Designing a minibinder for a phage head-tail adapter protein

How does a small helical protein grip a surface that is partly oily and partly charged? That is the problem posed by this site on the phage head-tail adapter protein from [Ruminococcus] lactaris. Tyrosines and aliphatic side chains lie among polar loops, so a binder must cover greasy surface while compensating the polar groups it takes away from water.

Target sequence: MSINRDMKECRLIKEVFTRTTSGVQRRDRKVSGTIQAAIYKKNESKMYGSEVYLQATHTGVTRSRNIKAGDQLESDGVIYLIEDCNPDSRLTNLILKVIENG

Starting minibinder: DFDFIENLADYVFYNFFKKLSKKARKKYRNDYINLYFFFLYLMSKAKLSKKKGKKVAKKVYKDAKKYAKKKISLKKFFKLIEKRIKKAQQ

Co-folded model of the target and the binder:
């Protein structure tokens, strides 16, 4: 098992918001850059763990610390929502849900 | 090198996984990856003291040995990980 060799380039998508001249807040998604992440399909049954972990479709890891829950990753036409992450570890643990299959 | 929780996960899963034959590593790779990230995720949320975290890791390592010897099932192993972490939080 080599998590480092499983790393691949993913586009990092972040929410941004702006305010119109009328004061209405707009929310857009923009590619913020790329990160290296290893992404693995979850094979565990839905019997154990927290609700977030149970509902996740994938797990992953990255060295990037510039991510948070709510960000999205794109790889090979698949878009993953970051449901949760631990940005304080050396390898940030990612709990992911597929939201678009290309 | 690793954060405390990641060092515990490596102790329990990666070092044990490395000792498997090439055929066993290929066959069980995904199961070990899922166990590793499940343990890492629950430990990161449990916020245990270093002392309690080490105690949990030692117990889970013994479970991993039983799993590798087929004395417990994969399902039982997931249950034990969750049980030991929840007990340590109390």
């Amino acid at each position: 098992m080599s998590i480092n060799r499983d790393m691949k380039e993913c586009r990092l998508i972040k929410e941004v918001f702006t305010r119109t001249t009328s004061g209405v807040q707009r929310r857009d998604r923009k590619v913020s850059g790329t990160i290296q992440a290893a992404i693995y399909k979850k094979n565990e049954s839905k019997m154990y763990g927290s609700e977030v972990y149970l509902q996740a479709t994938h797990t992953g890891v990255t060295r990037s610390r510039n991510i948070k829950a709510g960000d999205q990753l794109e790889s090979d036409g698949v878009i993953y929502l970051i449901e949760d992450c631990n940005p304080d570890s050396r390898l940030t643990n990612l709990i992911l849900k597929v939201i678009e299959n290309g | 090198d690793f954060d405390f929780i990641e060092n515990l996960a490596d102790y329990v899963f990666y070092n044990f996984f490395k000792k498997l034959s090439k055929k066993a590593r290929k066959k069980y790779r995904n199961d070990y990856i899922n166990l590793y990230f499940f343990f890492l995720y629950l430990m990161s949320k449990a916020k245990l003291s270093k002392k309690k975290g080490k105690k949990v890791a030692k117990k889970v390592y013994k479970d991993a040995k039983k799993y590798a010897k087929k004395k417990i099932s994969l399902k039982k192993f997931f249950k034990l990980i969750e049980k030991r972490i929840k007990k340590a939080q109390q």

All structures and binding outcomes here come from computational prediction, not from measurement. Each design is made from the best one so far, called the baseline, and compared with it.

Q: In the binder's helix 2, Y41 hydrogen bonds to target S50 and D84 and rests against Y53 and I95. Binder E6 touches target L91, N30 grazes target K41 and N43, and K79 has no steady partner. What do E6D, N30L, Y41R and K79W do together?

A: The design is a poorer predicted binder, with no reliable placement on the target. Losing the well-connected tyrosine is a plausible cause, but any of the four replacements could contribute.

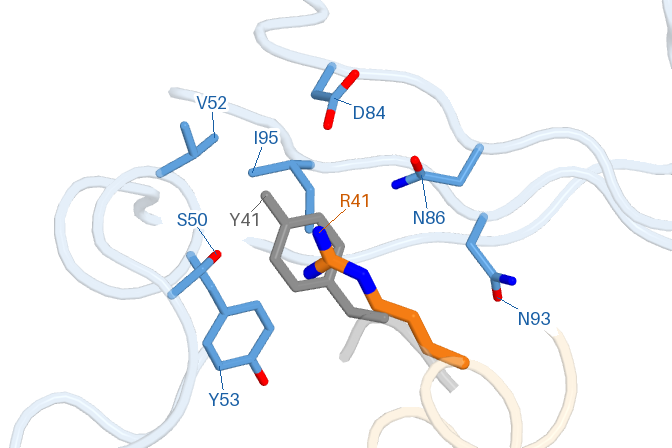
Y41R near target S50, Y53, D84 and I95, with the old side chain gray, the new one orange and target residues blue. Throughout, dashed lines are the polar contacts of just the one model drawn; the text follows the consensus of the predictions, so the two can differ.

Q: Binder D3 brushes target S89 and R90, D31 hydrogen bonds to target N43, and I33 lies against target M1 and Y40. How does a design with D3L, N30K, D31E and I33H fare?

A: It is also a poorer predicted binder, and its position is uncertain. Histidine may be too polar for the isoleucine's greasy neighbors.

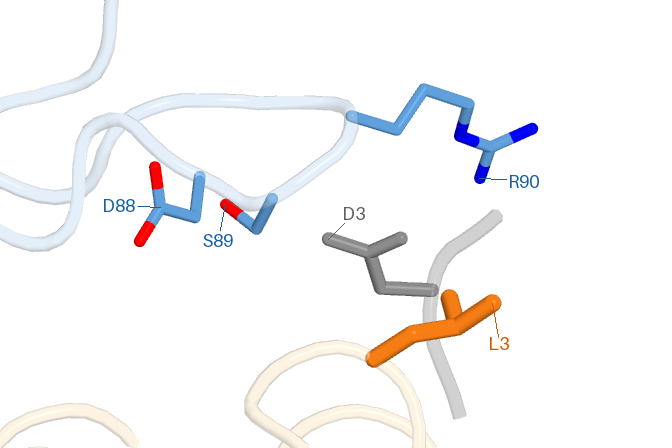
D3L beside target D88, S89 and R90.

Q: Binder F38, in helix 2, nestles against target Y48, G49 and Y53. What happens with F38L alone?

A: The result is a poorer predicted binder with no dependable bound arrangement. Leucine is still hydrophobic, so this spot between tyrosines probably needs the size or flat face of a ring.

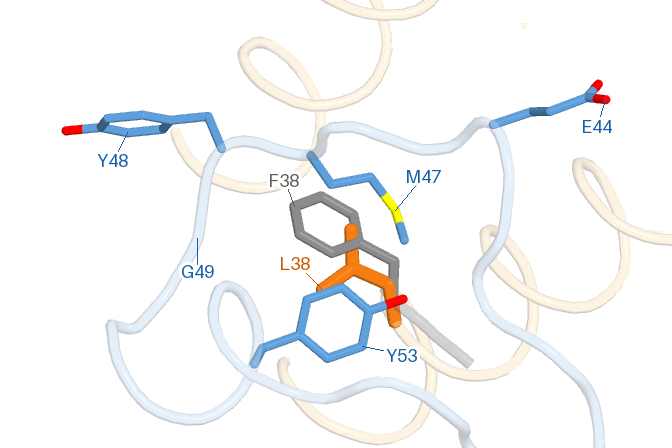
F38L among target Y48, G49 and Y53.

Q: Binder L40, in helix 2, only skims target N93. What comes of L40G with D3S, N30Y and K79S, at positions that also make little contact?

A: They give a poorer predicted binder that cannot be placed with confidence. The old contacts explain little, though glycine may destabilize the main binding helix.

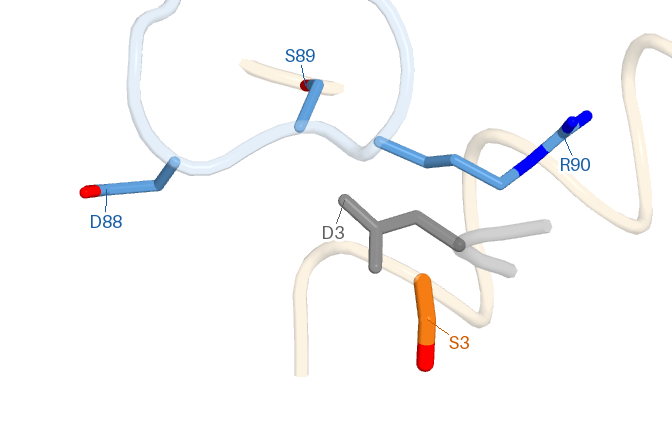
D3S beside target D88, S89 and R90.

Q: Binder Y36 touches target I3, and K75 in helix 4 leans on target M47 and Y48. What if Y36G and K75T are combined with E6M and F38D?

A: This is a poorer predicted binder, again without a trustworthy pose. A charge in place of the F38 ring and a glycine within a helix are both likely liabilities.

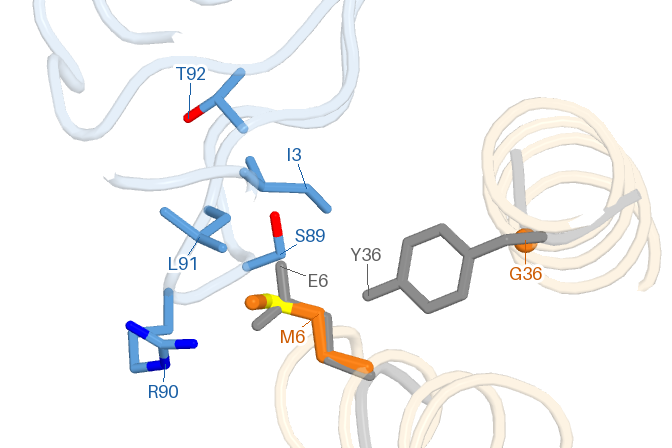
E6M and Y36G, laid onto the earlier design's pose, near target I3, R90 and L91.

Q: Binder N30, in helix 2, sits just within reach of target K41 and N43. What does N30W do by itself?

A: It makes a poorer predicted binder whose contacts cannot be read reliably. This polar edge may not suit a bulky ring. The starting design remains the baseline.

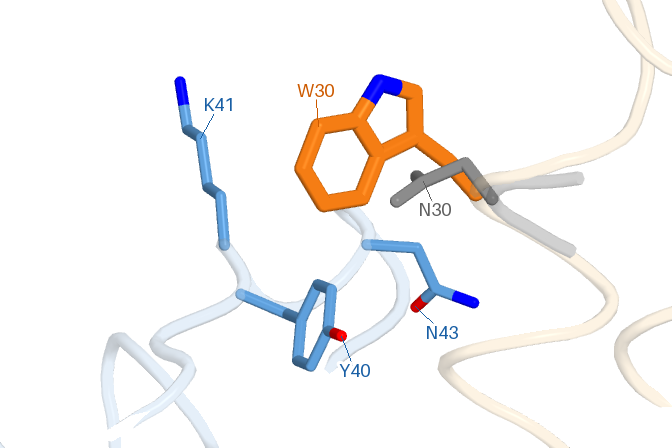
N30W near target Y40, K41 and N43.

Q: K75D reverses the charge of the binder lysine lying on target M47 and Y48. What follows?

A: The design is a better predicted binder and becomes the baseline. D75 contacts target K46 and Y48, while binder F37 loses touch with target T59. Target K46 probably makes this an unfavorable neighborhood for another positive charge.

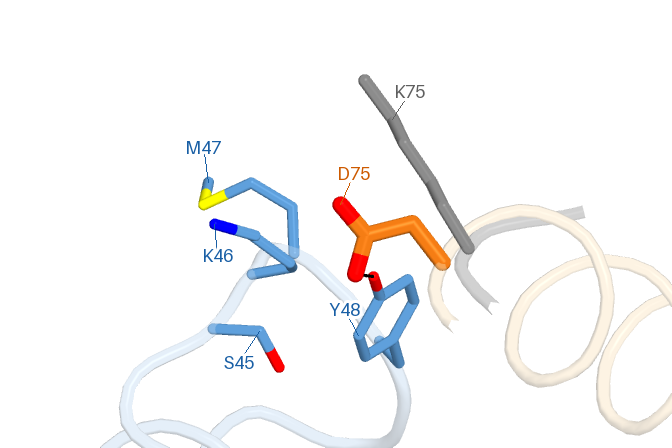
K75D beside target K46, M47 and Y48.

Q: D75E lengthens that acid, now against target K46 and Y48, by one carbon. Does it matter?

A: Predicted binding is about the same, so D75 stays. E75 and binder K79 touch target M47, and binder N30 and N34 each lose a hydrogen bond to target N43. Charge seems to matter more than reach here.

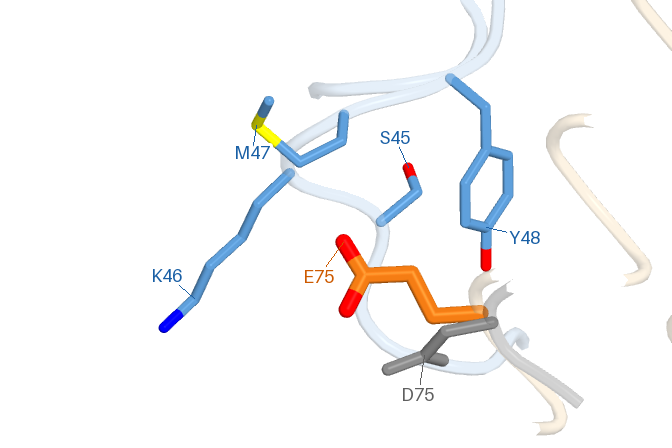
D75E beside target K46, M47 and Y48.

Q: Binder F17 and I33 both touch target M1, while F78 and K79 touch target Y48. What is the effect of F17V, I33M, F78M and K79M?

A: The combination is a poorer predicted binder. V17 and M79 keep their partners, M33 adds target I3, and M78 shifts to target S45 and Y53. Giving up two aromatic rings, along with hydrogen bonds to target N43, may outweigh the new contacts.

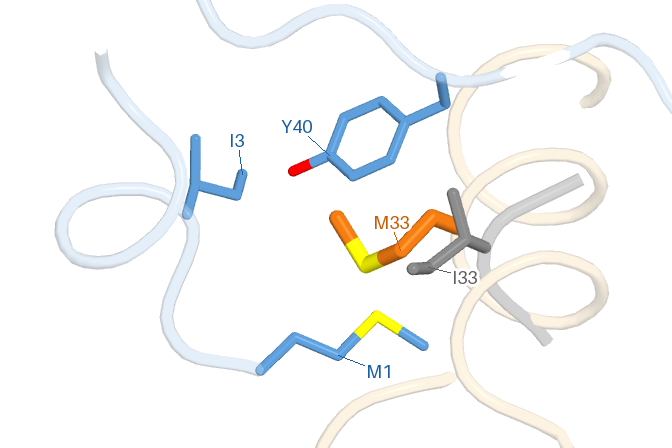
I33M with target M1, I3 and Y40.

Q: Binder D3, in helix 1, makes only glancing contact with target R90. What does D3A change?

A: It is a comparable predicted binder and is not kept. A3 grazes target S89, and the contacts of binder E6 with target L91 and binder Y14 with target M1 lapse. The aspartate apparently contributes little in this baseline.

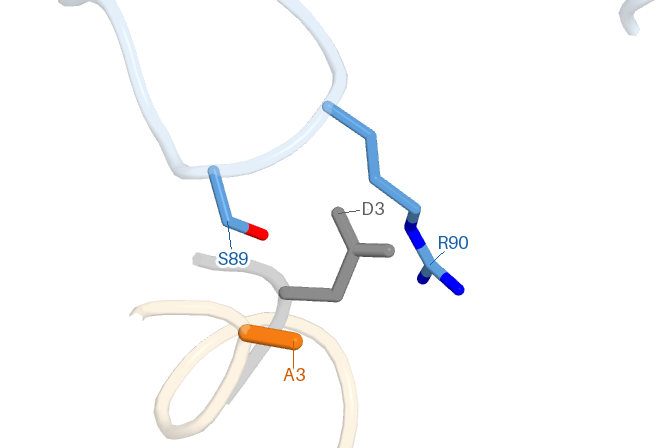
D3A near target S89 and R90.

Q: Binder F2, in the opening loop, rests on target R90. What about F2W?

A: Predicted binding holds level, and F2 stays. The tryptophan lies against target S89 and hydrogen bonds to the backbone of L91, seemingly an even trade.

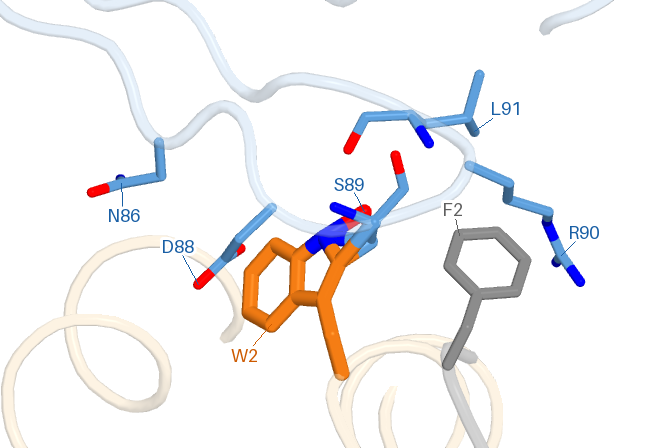
F2W near target S89, R90 and L91, with the old binder laid onto the new pose.

Q: In helix 1, binder E6 touches target L91, N7 has no steady partner, and Y14 touches target M1. In helix 2, S44 meets target N86. How do E6D, N7D, Y14E and S44K fare?

A: They make a far better predicted binder, and all four enter the baseline. Binder D6 hydrogen bonds to target S89 and the backbone of R90 and L91, D7 forms a salt bridge with target R90, and E14 bonds to the target M1 backbone. K44 hydrogen bonds to target S89 and N93 and the backbone of N86 and L91, while binder F2 gains a backbone pairing with target D88. This polar network around one target loop probably explains the gain, though no single replacement can claim it.

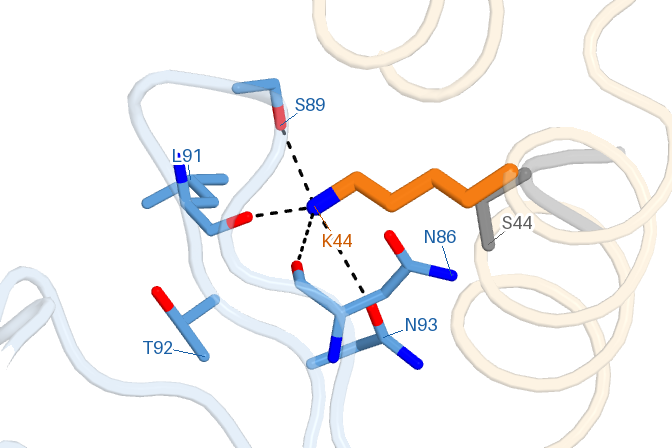
S44K among target N86, S89, L91 and N93.

Q: Binder E14 hydrogen bonds to the backbone of target M1. What does the charge reversal E14K do?

A: The design is a similar predicted binder, and E14 is retained. K14 lies against target M1 without the hydrogen bond, suggesting that neither this bond nor the negative charge is essential.

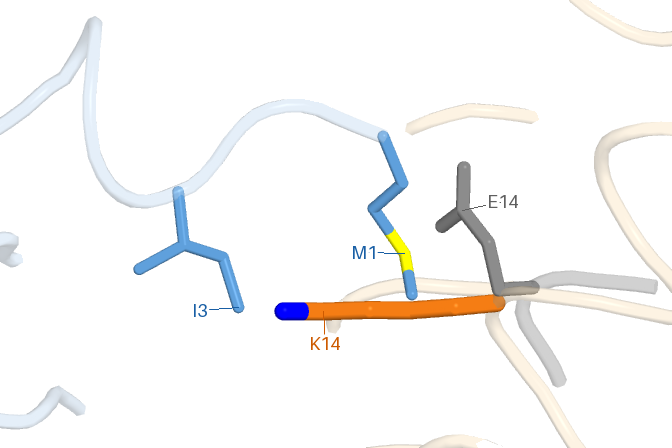
E14K beside target M1 and I3.

Q: Binder D6 bonds to the target loop at S89 to L91, E14 bonds to target M1, K18 has no steady partner, and D75 now forms a salt bridge with target K46. What results from D6Q, E14Y, K18R and D75K?

A: A far poorer predicted binder results. Q6 merely rests on target R90, Y14 and R18 make no lasting contact, and K75 meets target Y48 with the salt bridge gone. The lost loop bonds and the restored positive charge at 75 probably both hurt.

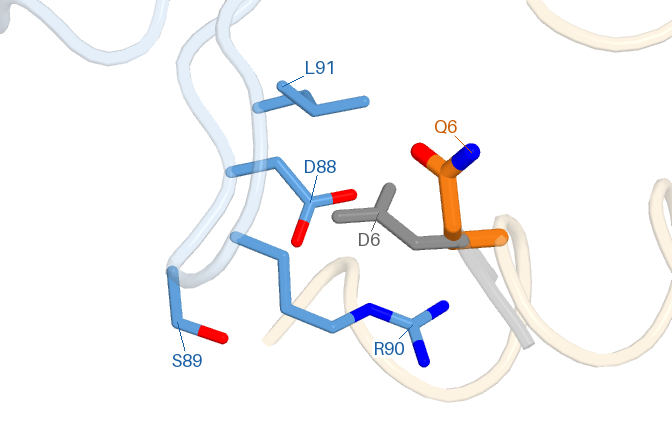
D6Q near target S89, R90 and L91.

Q: Binder K47, in a loop, pairs with target D88, and E82 in helix 4 touches target Y48 and bonds to the G49 backbone. F17 and I33 cover target M1. What happens with F17V, I33V, K47Q and E82L?

A: This is a much poorer predicted binder. V33 still touches target M1 and Y40, but V17 and L82 hardly reach the target and Q47 lets go. Loosening several separate contacts at once likely adds up.

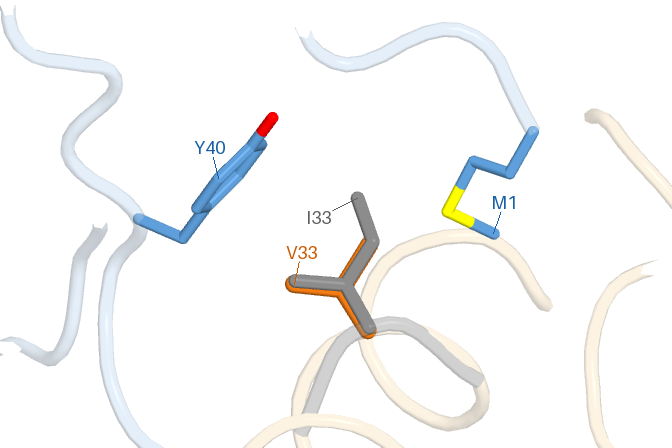
I33V with target M1 and Y40.

Q: Binder D6, D7 and K44 engage the target loop around R90, and D31 bonds to target N43. Where do D6E, D7W, D31Q and K44S lead?

A: They lead to a far poorer predicted binder. E6 forms a salt bridge with target R90 but lacks the aspartate's hydrogen bonds. W7 finds no partner, Q31 only brushes target N43, and S44 reaches just target N86. Thinning the loop network is the likely cost.

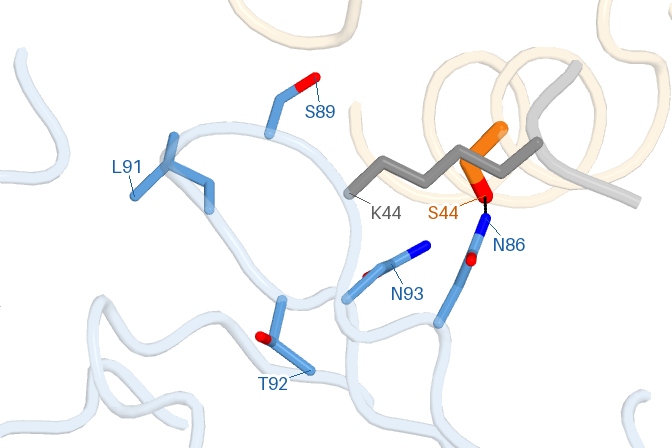
K44S among target N86, S89, L91 and N93.

Q: Binder N34, in helix 2, hydrogen bonds to the backbone of target K41 and N43. What if N34H accompanies D6E and K44Q, both facing the target's R90 loop, and E82D beside target Y48?

A: The design is a much poorer predicted binder. H34 keeps the target K41 bond but not the N43 one, E6 and Q44 preserve only part of the loop network, and D82 scarcely reaches target Y48 and G49. Both acid swaps conserve charge, so side-chain length may matter at these positions.

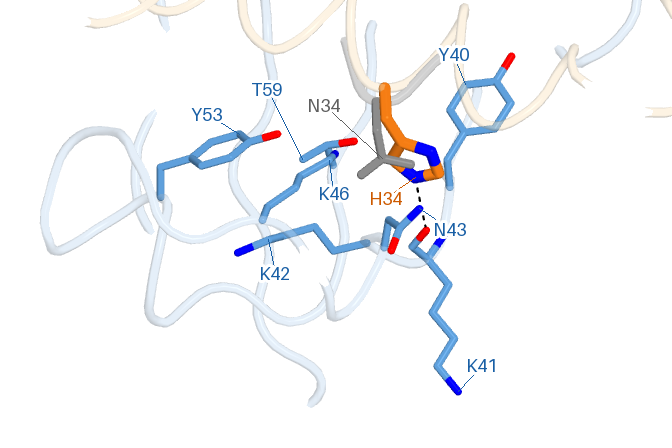
N34H near target K41, K42, N43 and K46.

Q: Binder F2 pairs with the backbone of target D88, N34 bonds to target K41 and N43, L40 touches target N93, and L42 in helix 2 has no steady contact. What do F2L, N34H, L40M and L42F do?

A: They yield a better predicted binder, which becomes the baseline. L2 keeps the backbone pairing, H34 bonds to target K41, M40 meets target L91, and F42 settles against target G49, S50 and Y53. Binder F37 trades target I3 and Y40 for Y53 and N93. The added aromatic packing is an appealing explanation, but it is not tested alone. N34H appears in both a gain and a loss, so its own effect is unknown.

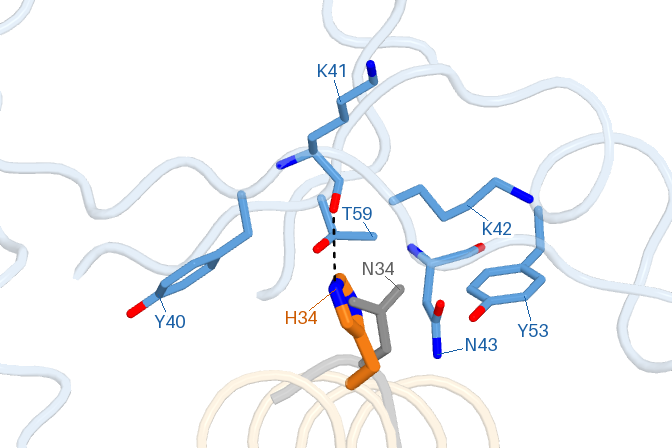
N34H near target Y40, K41, K42 and N43.

That design is the best overall and a far better predicted binder than the start, with a confidently modelled interface. It carries F2L, E6D, N7D, Y14E, N34H, L40M, L42F, S44K and K75D.

Final sequence: DLDFIDDLADYVFENFFKKLSKKARKKYRNDYIHLYFFFMYFMKKAKLSKKKGKKVAKKVYKDAKKYAKKKISLDKFFKLIEKRIKKAQQ

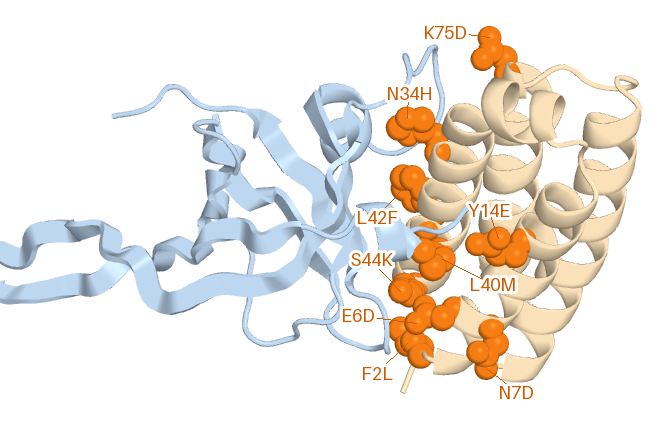
The final complex, with the target pale blue, the binder pale orange and side chains that differ from the start as orange spheres.

The predictions favor an aromatic center on binder helix 2, where F37, F38, Y41 and F42 cover the target surface around Y48, Y53 and I95. On the flanks, binder F17 and I33 provide hydrophobic cover for target M1, and F78 and E82 meet target Y48. Around this center they favor polar side chains of suitable reach: a short acid at binder position 6 and a lysine at 44 to bond with the target from N86 to N93, an acid at 7 for target R90, and an acid at 75 near target K46. Single replacements support the choices at 38 and 75, while the rest are inferred from contacts and grouped changes. Binder positions 2, 3 and 14 appear more forgiving.

The predictions argue against losing the ring at binder position 38, putting tryptophan at 30 or keeping lysine at 75. Less directly, they also discourage glycine in helix 2, smaller side chains at 17 and 82, and replacements that give up the hydrogen bonds made by binder D6 and K44.